A lysine on a helix, with an arginine beside it, gives this site a distinctive patch of positive charge. The target is the molybdopterin synthase sulfur carrier subunit from an unclassified alphaproteobacterium, and the binder is an antibody Fv. Every structure and verdict here is a model's prediction, not a laboratory measurement.

Target sequence: MNITIQFYGAFRKLGSSQRITCESPSSIAQIKSVLSSILGEGHKALIKDSVMANDTDILPNDYILMKDCTLSILPPVCGG

Starting binder: VH: EVQLEQSGAELMKPGASVKISCKATGYDEDVVVSEWIKQRPGHSLEWIGEIDLVEGFTYYNEKVKGKVTFTADASSNTAYMQLSSLTSEDSAVYYCARHNNKQGYWGQGTTLTVSS VL: DIELTQSPATLSVTPGDSVSLSCRASQSVGDLLHWYQQKSHESPRLLIKYASTLMSGIPSRFSGSGSGTDFTLSINSVETEDFGVYFCQQDTLYSSTFGGGTKLDIK

In silico complex, binder last:
């Protein structure tokens, strides 16, 4: 499945969004792991502590995605 | 392709203020955070900070707190850096840069000379 | 603050030589280490992101390695256009630090 992750806050220094391809199903934790491998493994702790959300809800790390969607990633509250 | 054009060289007196501009031509929604870097002659690069031209967020190097102010005009894709209370230590070339995960763009530099 | 120490300060070589430039971080930066080239009177040019990822348009004779605190930029068979100053950079997205640079001079 294809997931588009829109970047907010400090992540915007890396671009506006990132498209990833992953297995269906996948957890939010697995999505964050794939994102870390793309954006640099040194960002892994930041990504792990960041909020992932869809249009309506904040999604916990164990939340399961079954099909293509668009998510947002927001960094932890450290600059605001 | 994105290109960064900075304002021209400045000759200033101690105590004055100066505003340096950096205009991006060529649209790329993936490069909207403008960084600013100082380089004194014969010295390394010094990161000053950054501004997101769309969201307006700023991050400053702790060492320049109170000296430097970033602003931006998103409609003209232009970032600004103002330096206040100029001293001879502010004499340097100032670069703007924009990066994303795959690309990096640098302006040509703006030479600031603060006469002693 | 994270300090980046580059060595040697100057490296004199003949075109065709292979060289390695060192960057050491005062604490682990993972793979968040980037390399730049600056030729005289020019803006810096990004060569490598994330320790080892070669940027588009950069010759394959450039390579990077390392993680954590110790990083290396390698140039296989230096060409005349490669002379200049090389900087390493760490970038946390909230702040950044540059090393002092290594000058690559013709022997």
């Amino acid at each position: 499945m294809n997931i588009t992750i829109q970047f907010y806050g400090a992540f915007r220094k890396l671009g506006s969004s990132q498209r990833i391809t992953c297995e269906s199903p996948s957890s939010i934790a697995q999505i964050k792991s794939v994102l870390s491998s793309i954006l640099g493994e040194g960002h892994k702790a930041l990504i792990k502590d960041s909020v992932m959300a869809n249009d309506t809800d904040i999604l916990p790390n164990d939340y399961i995605l079954m099909k293509d969607c668009t998510l947002s990633i927001l960094p932890p509250v450290c600059g605001g | 392709e994105v290109q960064l054009e900075q304002s021209g060289a400045e000759l200033m007196k101690p105590g004055a203020s100066v505003k340096i501009s950096c205009k991006a031509t060529g649209y790329d929604e993936d490069v909207v955070v403008s960084e600013w870097i100082k380089q004194r002659p014969g010295h390394s690069l010094e990161w000053i900070g950054e501004i997101d031209l769309v969201e307006g967020f700023t991050y400053y190097n702790e060492k320049v707190k109170g000296k430097v102010t970033f602003t931006a005009d998103a409609s003209s894709n232009t970032a600004y850096m103002q330096l206040s209370s100029l001293t001879s230590e502010d004499s340097a070339v100032y670069y703007c840069a924009r990066h994303n995960n795959k690309q990096g763009y640098w302006g040509q530099g703006t030479t600031l000379t603060v006469s002693s | 603050d994270i300090e980046l120490t580059q060595s040697p300060a100057t490296l004199s070589v003949t075109p065709g030589d292979s060289v390695s430039l060192s960057c050491r971080a005062s604490q682990s930066v993972g793979d968040l280490l980037h390399w730049y080239q600056q030729k005289s009177h020019e803006s810096p040019r990004l060569l490598i992101k994330y320790a080892s990822t070669l940027m588009s348009g950069i010759p394959s004779r450039f390579s990077g390695s390392g993680s954590g605190t110790d990083f290396t930029l390698s140039i296989n068979s230096v060409e005349t256009e490669d002379f200049g100053v090389y900087f390493c950079q760490q970038d946390t997205l909230y702040s950044s630090t540059f090393g002092g640079g290594t000058k690559l001079d013709i022997k």

Residues are numbered sequentially along each chain, not by an antibody scheme. Each variant is made from, and compared with, the template: the leading design at that point, initially the starting binder.

## Light-chain 32 and 50

Do light-chain Leu32Ser and Tyr50Phe together reduce predicted affinity? Yes, it seems to decrease.

In CDR-L1, Leu32 rests against target Gly42 and His43, which the shorter serine only grazes. In CDR-L2, Tyr50 lies against target Leu39 and Gly40 and hydrogen-bonds to the Leu39 backbone. Phenylalanine lacks the hydroxyl for that bond and makes only faint contact. Either loss could explain the result, and neither edit is kept.

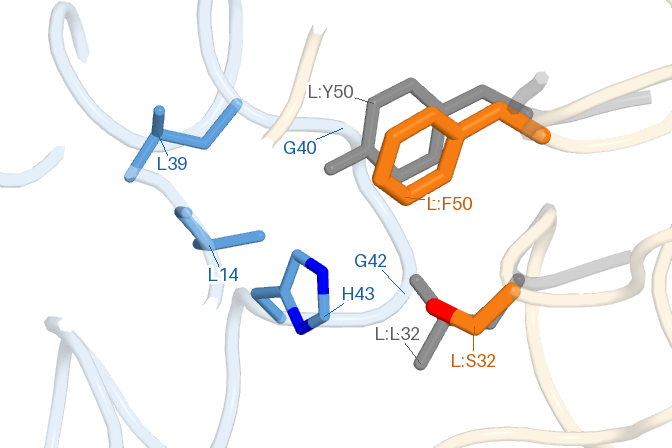
Light-chain Leu32Ser and Tyr50Phe near target Leu39, Gly40, Gly42 and His43, with old side chains gray, new ones orange and target residues blue. Dashes in these pictures mark polar contacts in a single prediction; a bond that most other predictions lack is treated as absent in the text.

## Heavy-chain 32

Does heavy-chain Val32Pro raise, lower or preserve predicted binding? It raises it.

The valine in CDR-H1 only brushes target Arg12, whereas proline sits against both Arg12 and Gly15. Heavy-chain Asp30 also gains contact with target Ser16. Proline restricts the backbone, so it may hold the loop in a shape that fits this surface. Pro32 enters the template.

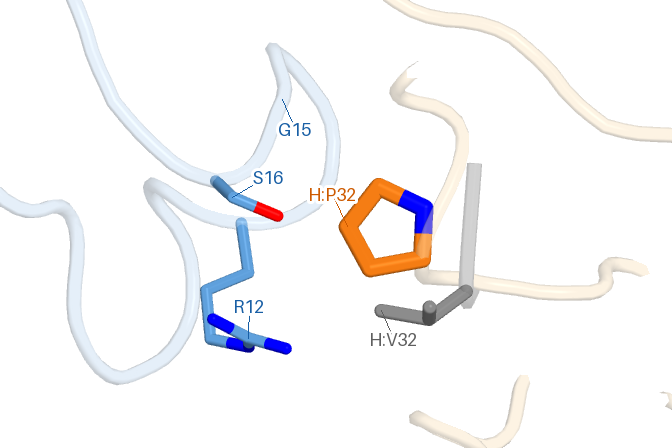
Heavy-chain Val32Pro beside target Arg12, Gly15 and Ser16.

## Heavy-chain 33 and light-chain 32

Would you expect heavy-chain Val33Gly with light-chain Leu32Arg to push affinity up or down? Far down, in the prediction.

Val33, in CDR-H1, lies against target Arg12 and Lys13, and Leu32 covers target Gly42 and His43. The variant cannot be placed reliably, so its contacts are unknown. Glycine removes a side chain and loosens the backbone, while arginine puts a long, charged group in a nonpolar residue's place. Either could be disruptive, and both are discarded.

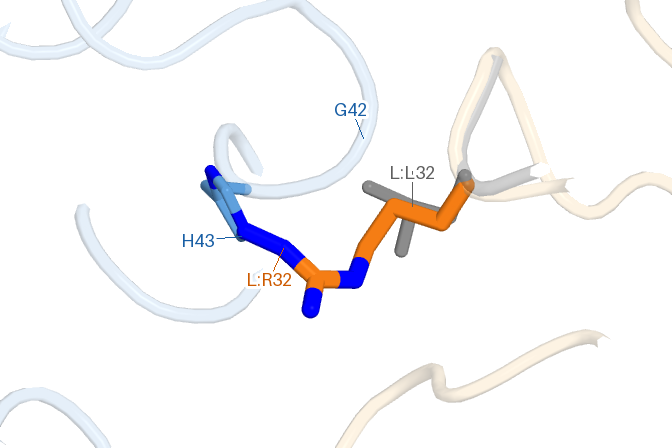
Light-chain Leu32Arg with target Gly42 and His43.

## Heavy-chain 100 and light-chain 94

Is the variant with heavy-chain Asn100Val and light-chain Tyr94Thr predicted to bind less well than the template? Yes, much less well.

Asn100, in CDR-H3, skims target Lys13, Leu14 and Gly15, while valine holds no lasting contact. In CDR-L3, Tyr94 leans on target Ala10, but the smaller threonine hardly reaches Ala10 or Leu46. Heavy-chain Asp30 also loses its contacts with target Gly15 and Ser16, including a hydrogen bond. That spread suggests a shifted fit, though neither edit can be singled out. The template stands.

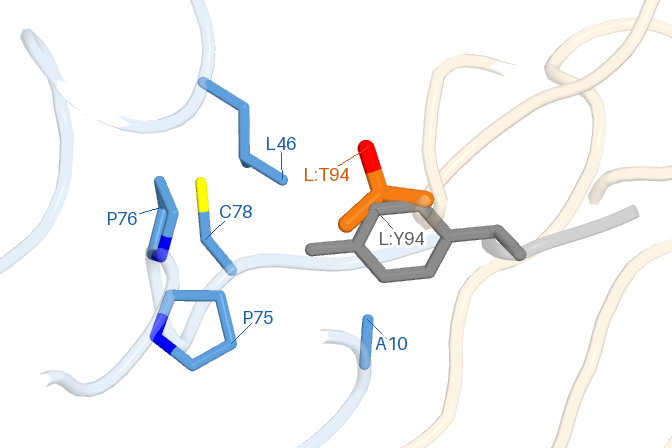
Light-chain Tyr94Thr near target Ala10, Leu46, Pro75 and Cys78.

## Light-chain 93

Relative to the template, is light-chain Leu93Phe modelled as a tighter or a looser binder? Looser.

Leu93, in CDR-L3, nestles among target Ala10, Phe11, Lys13, Leu14 and His43. Phenylalanine keeps Ala10 and His43 and reaches Leu46, but loses the rest. Heavy-chain Glu35 and light-chain Asp91 also lose packing against target Lys13. The rigid ring probably fits this hollow less well than a branched chain, so leucine stays.

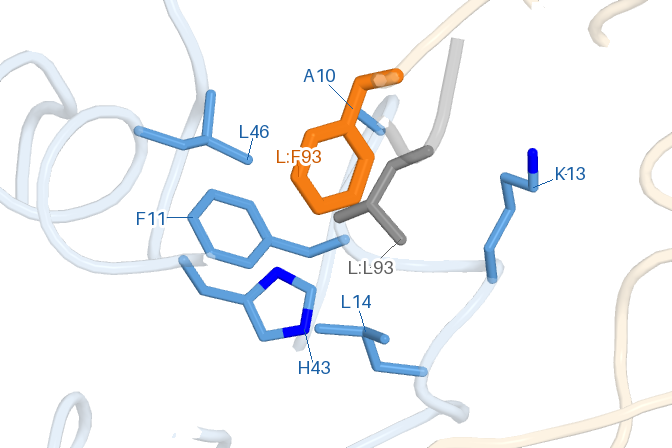
Light-chain Leu93Phe among target Ala10, Phe11, Lys13, Leu14, His43 and Leu46.

## Heavy-chain 57 and 101

Is heavy-chain Phe57Asn with Asn101Leu harmful or helpful to predicted binding? Neither, apparently.

In CDR-H2, asparagine gives up most of Phe57's contact with target Gly9. In CDR-H3, leucine loses Asn101's hydrogen bond to the target Ile38 backbone, but lies against Ile38 and Leu39 and preserves the backbone-to-backbone bond with target Leu14. Nonpolar contact may make up for the losses. The template is unchanged.

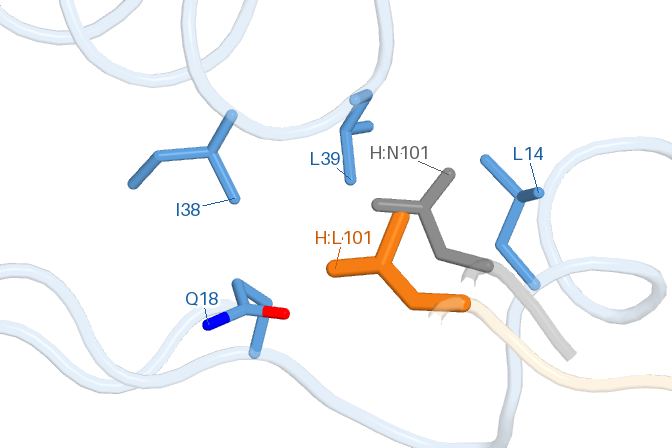
Heavy-chain Asn101Leu near target Leu14, Gln18, Ile38 and Leu39.

## Heavy-chain 50 and light-chain 92

Do heavy-chain Glu50Ser and light-chain Thr92Asp reduce modelled affinity? No, it seems to increase.

Serine gives up the salt bridge that Glu50, in CDR-H2, makes with target Lys13. In CDR-L3, Thr92 has no regular partner, while aspartate comes lightly against target His43. Light-chain Tyr94 also gains contact with target Leu46. The lysine still pairs with heavy-chain Glu35 and light-chain Asp91, which may make the lost bridge affordable. Both edits join the template, though this comparison cannot divide the credit.

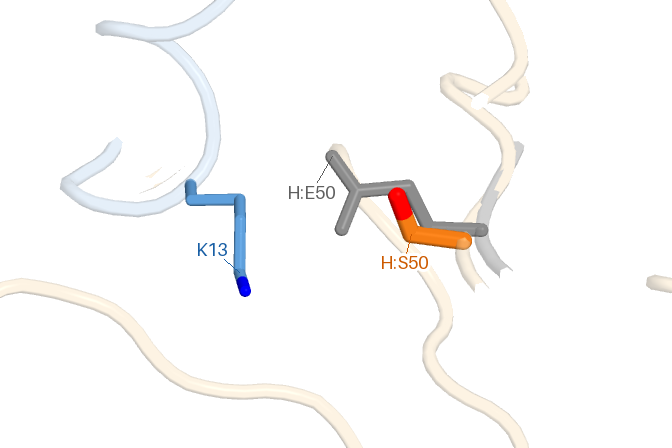
Heavy-chain Glu50Ser with target Lys13.

## Heavy-chain 50

Does the reversal, heavy-chain Ser50Glu, raise, lower or preserve computed binding? It preserves it.

Glutamate restores the salt bridge to target Lys13, to no evident benefit. Perhaps another carboxylate adds little around an already paired lysine. Since either residue serves here, the previous gain probably comes from light-chain Asp92, although its faint contact with target His43 hardly explains it. Ser50 stays.

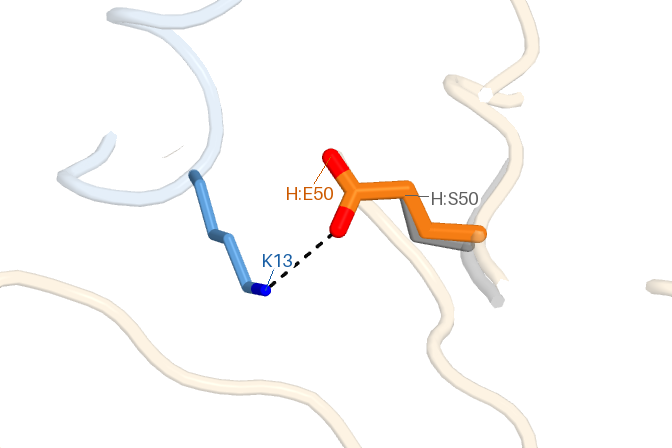
Heavy-chain Ser50Glu with target Lys13.

## Heavy-chain 102

Which way does heavy-chain Lys102Tyr push predicted affinity? Up.

The lysine in CDR-H3 has no settled contact with the target. Tyrosine lies against target Gln18, on a strand, and hydrogen-bonds to it. A hydrogen bond involving backbone also appears between heavy-chain Glu29 and target Ser16. A ring with a polar tip plausibly suits glutamine, offering both a flat surface and a bonding partner. Tyr102 is carried forward.

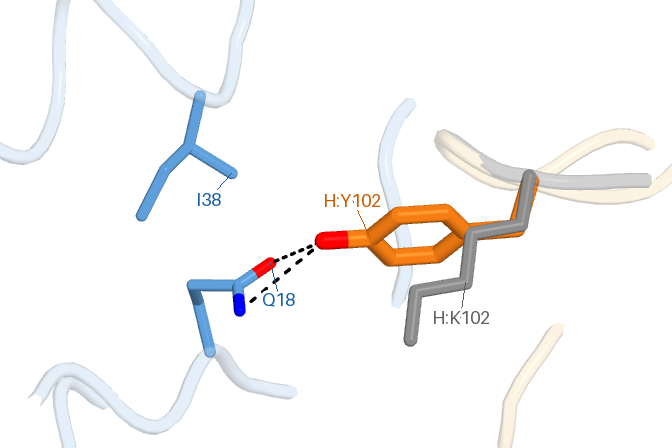
Heavy-chain Lys102Tyr near target Gln18 and Ile38.

## Heavy-chain 57 and 99

Is the variant with heavy-chain Phe57Leu and His99Lys expected to bind less well than the template? No, about as well.

Leucine covers target Gly9 as phenylalanine does, so this contact needs no ring. In CDR-H3, histidine and lysine both merely skim target Lys13, which may be why the added positive charge carries no clear cost. Neither edit is adopted.

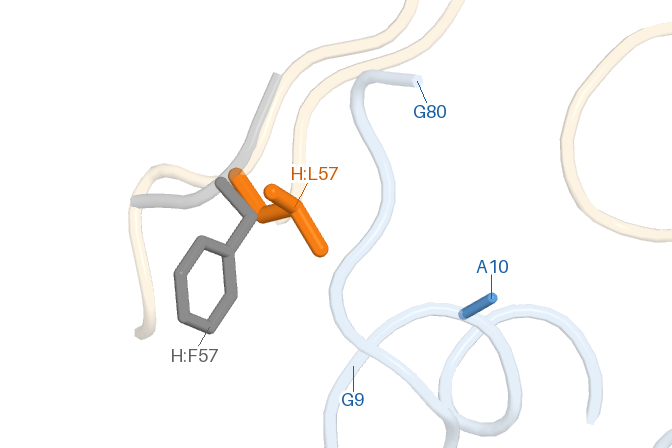
Heavy-chain Phe57Leu near target Gly9, Ala10 and Gly80.

## Heavy-chain 29

Is heavy-chain Glu29Lys predicted to make a tighter or a looser binder? Neither; it roughly matches the template.

This CDR-H1 position loses its hydrogen bond with target Ser16, and lysine finds no replacement. Tolerating both that loss and a charge reversal suggests that the position contributes little. The template keeps Glu29.

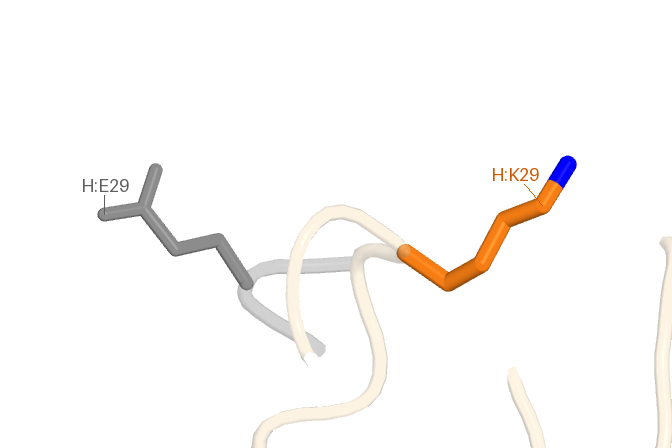
Heavy-chain Glu29Lys, with the old binder laid onto the new pose and no target residue close enough to draw.

## Light-chain 31 and 93

Is light-chain Asp31Leu with Leu93Ala harmful or helpful? Very harmful, the prediction suggests.

In the template, Asp31 of CDR-L1 lies against target Gly40 and Glu41 and hydrogen-bonds to the backbone of Glu41 and Gly42. A leucine side chain cannot make such bonds. Alanine, meanwhile, would leave much of the hollow by target Phe11 and Leu14 empty. No trustworthy binding arrangement emerges, so these explanations rest on the old contacts, and the blame cannot be divided. Both edits are dropped.

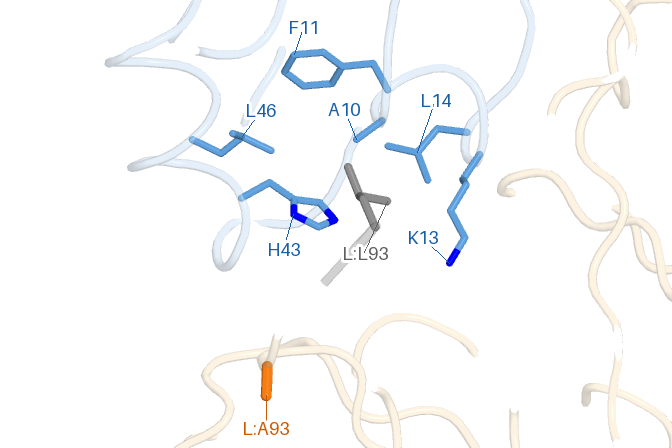
Light-chain Leu93Ala, with the variant laid onto the earlier design's pose, among target Ala10, Phe11, Lys13, Leu14, His43 and Leu46.

## Heavy-chain 100 and 101

Do heavy-chain Asn100Tyr and Asn101Val reduce computed affinity? Yes, it seems to fall sharply.

Tyrosine, for all its size, only grazes target Leu14 and Gly15. Valine lies against target Ile38 and Leu39, but Asn101's hydrogen bonds to the Leu14 and Ile38 backbones disappear. So do the bonds from heavy-chain Tyr102 to target Gln18 and from heavy-chain Glu29 to target Ser16.

The earlier Leu101 variant keeps the Leu14 bond and holds level, so nonpolar character at 101 is an unlikely explanation. Valine's branching near the backbone, or the loss of Asn100, may reshape CDR-H3. Both asparagines stay.

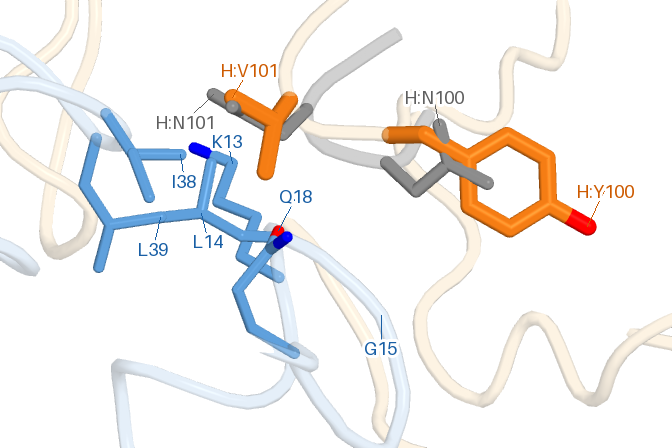
Heavy-chain Asn100Tyr and Asn101Val near target Lys13, Leu14, Gly15, Gln18, Ile38 and Leu39.

## Light-chain 50

Does light-chain Tyr50Gly raise, lower or preserve predicted binding? It preserves it.

Glycine gives up both the contact with target Leu39 and Gly40 and the hydrogen bond to the Leu39 backbone. These interactions evidently matter less than their appearance suggests, which shifts suspicion for the first variant's decline toward light-chain Leu32Ser. Tyr50 remains in the template.

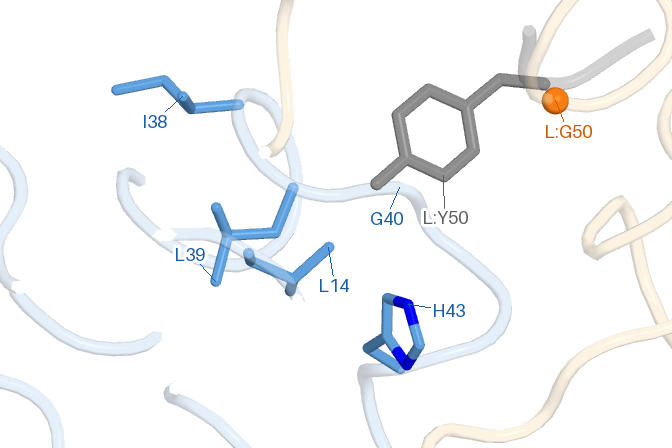
Light-chain Tyr50Gly near target Leu14, Ile38, Leu39, Gly40 and His43.

## Light-chain 32

Would light-chain Leu32Ser alone push modelled affinity up or down? Down.

Serine again only brushes target Gly42 and His43. Light-chain Tyr50 gains contact and a hydrogen bond with His43, and heavy-chain Asn101 meets target Leu14 more closely, but these do not compensate. Losing leucine's nonpolar bulk is the likely cause, and could account for the first variant too. Leu32 is retained.

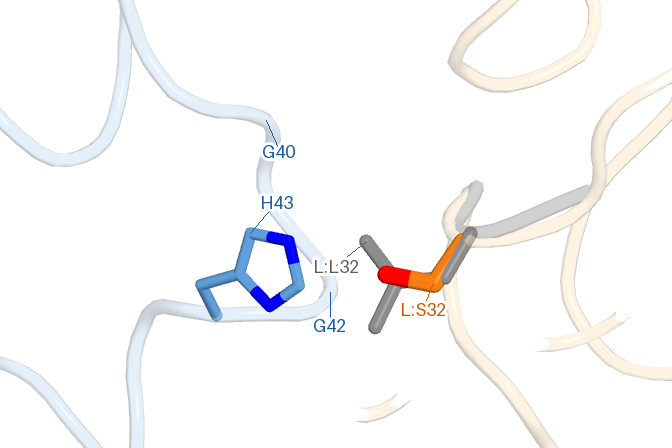
Light-chain Leu32Ser beside target Gly40, Gly42 and His43.

## Light-chain 50 again

Is light-chain Tyr50Arg predicted to bind less well than the template? No, just about as well.

Arginine keeps contact with target Gly40 but loses Leu39 and the hydrogen bond. With glycine, tyrosine and arginine faring alike, this position seems indifferent to a wide range of sizes and to positive charge. The edit is not carried forward.

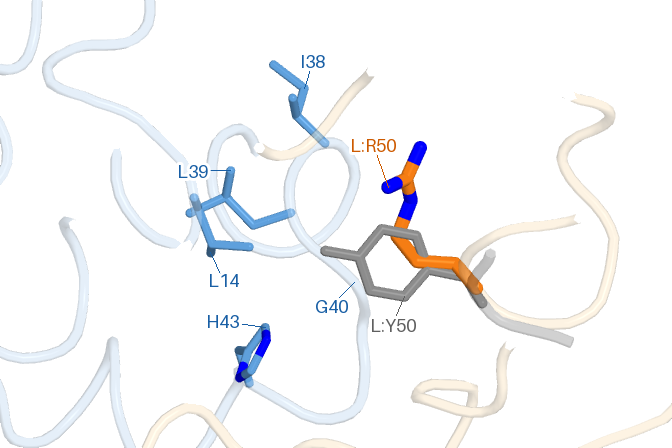
Light-chain Tyr50Arg near target Leu14, Ile38, Leu39, Gly40 and His43.

## Light-chain 32 again

Is light-chain Leu32Ala expected to give a tighter or a looser binder than the template? Looser.

Alanine still meets target Gly42 but no longer reaches His43. Light-chain Tyr50 again picks up His43, while the bond between heavy-chain Glu29 and target Ser16 is lost. Since nonpolar alanine falls short as polar serine does, the shared problem is probably their small size. Leucine stays.

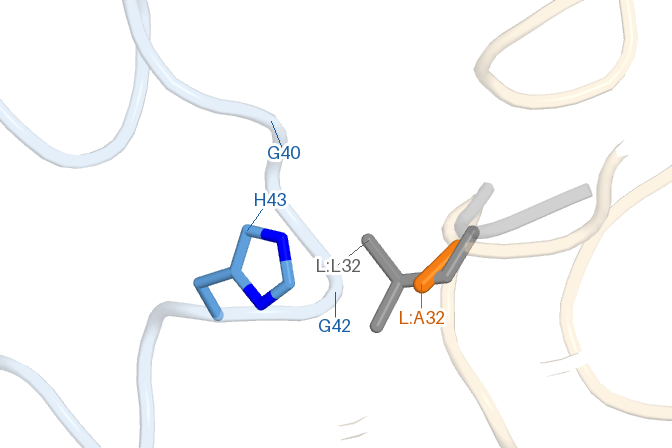
Light-chain Leu32Ala beside target Gly40, Gly42 and His43.

## Heavy-chain 30

Is heavy-chain Asp30Gln harmful or helpful to predicted affinity? Neither, apparently.

In the current template, this CDR-H1 aspartate only skirts target Gly15 and Ser16. Glutamine does the same and also brushes target Ser17, while light-chain Leu93 loses contact with target Lys13. So marginal a position probably has little use for its charge. The template is unchanged.

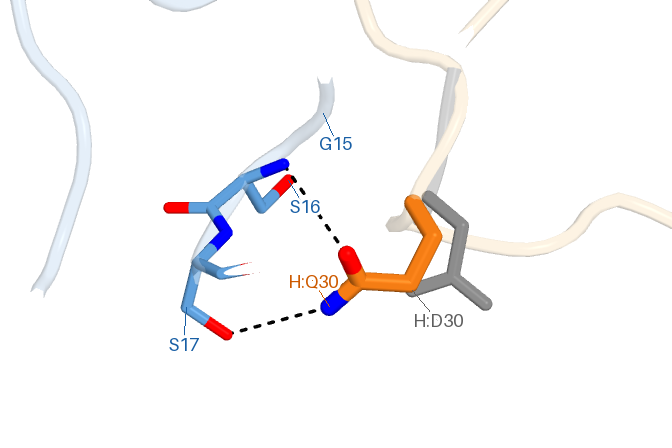
Heavy-chain Asp30Gln near target Gly15, Ser16 and Ser17.

## What this target wants

The best design overall carries heavy-chain Val32Pro, Glu50Ser and Lys102Tyr, with light-chain Thr92Asp. It is predicted to bind far better than the start, through a confidently modelled interface.

Final binder: VH: EVQLEQSGAELMKPGASVKISCKATGYDEDVPVSEWIKQRPGHSLEWIGSIDLVEGFTYYNEKVKGKVTFTADASSNTAYMQLSSLTSEDSAVYYCARHNNYQGYWGQGTTLTVSS VL: DIELTQSPATLSVTPGDSVSLSCRASQSVGDLLHWYQQKSHESPRLLIKYASTLMSGIPSRFSGSGSGTDFTLSINSVETEDFGVYFCQQDDLYSSTFGGGTKLDIK

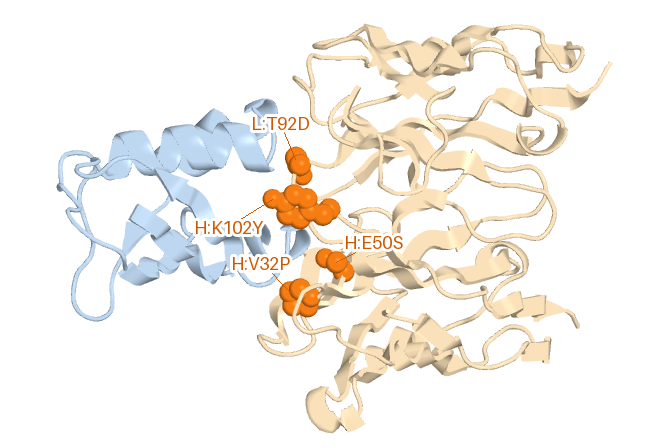
The final complex, with the target pale blue, the binder pale orange and side chains that differ from the start shown as orange spheres.

The predictions favor acidic partners for the target's basic pair: heavy-chain Asp52 for Arg12, and heavy-chain Glu35 and light-chain Asp91 for Lys13. These are read from the structure and never edited. A further carboxylate at heavy-chain 50 adds nothing evident.

They also favor well-fitted nonpolar side chains: leucine at light-chain 93 in the hollow by target Phe11 and Leu14, leucine at light-chain 32 over target Gly42 and His43, and proline at heavy-chain 32 against target Arg12 and Gly15. Tyrosine at heavy-chain 102 extends the interface to target Gln18, and aspartate at light-chain 92 appears useful for less clear reasons.

The models argue against shrinking light-chain 32 or putting phenylalanine at light-chain 93. They also counsel caution with heavy-chain Val33 and Asn100, light-chain Asp31 and Tyr94, and the backbone bond from heavy-chain 101 to target Leu14, although the large losses there all come from paired edits. Heavy-chain 29, 30, 57 and 99 and light-chain 50 appear to leave the most freedom.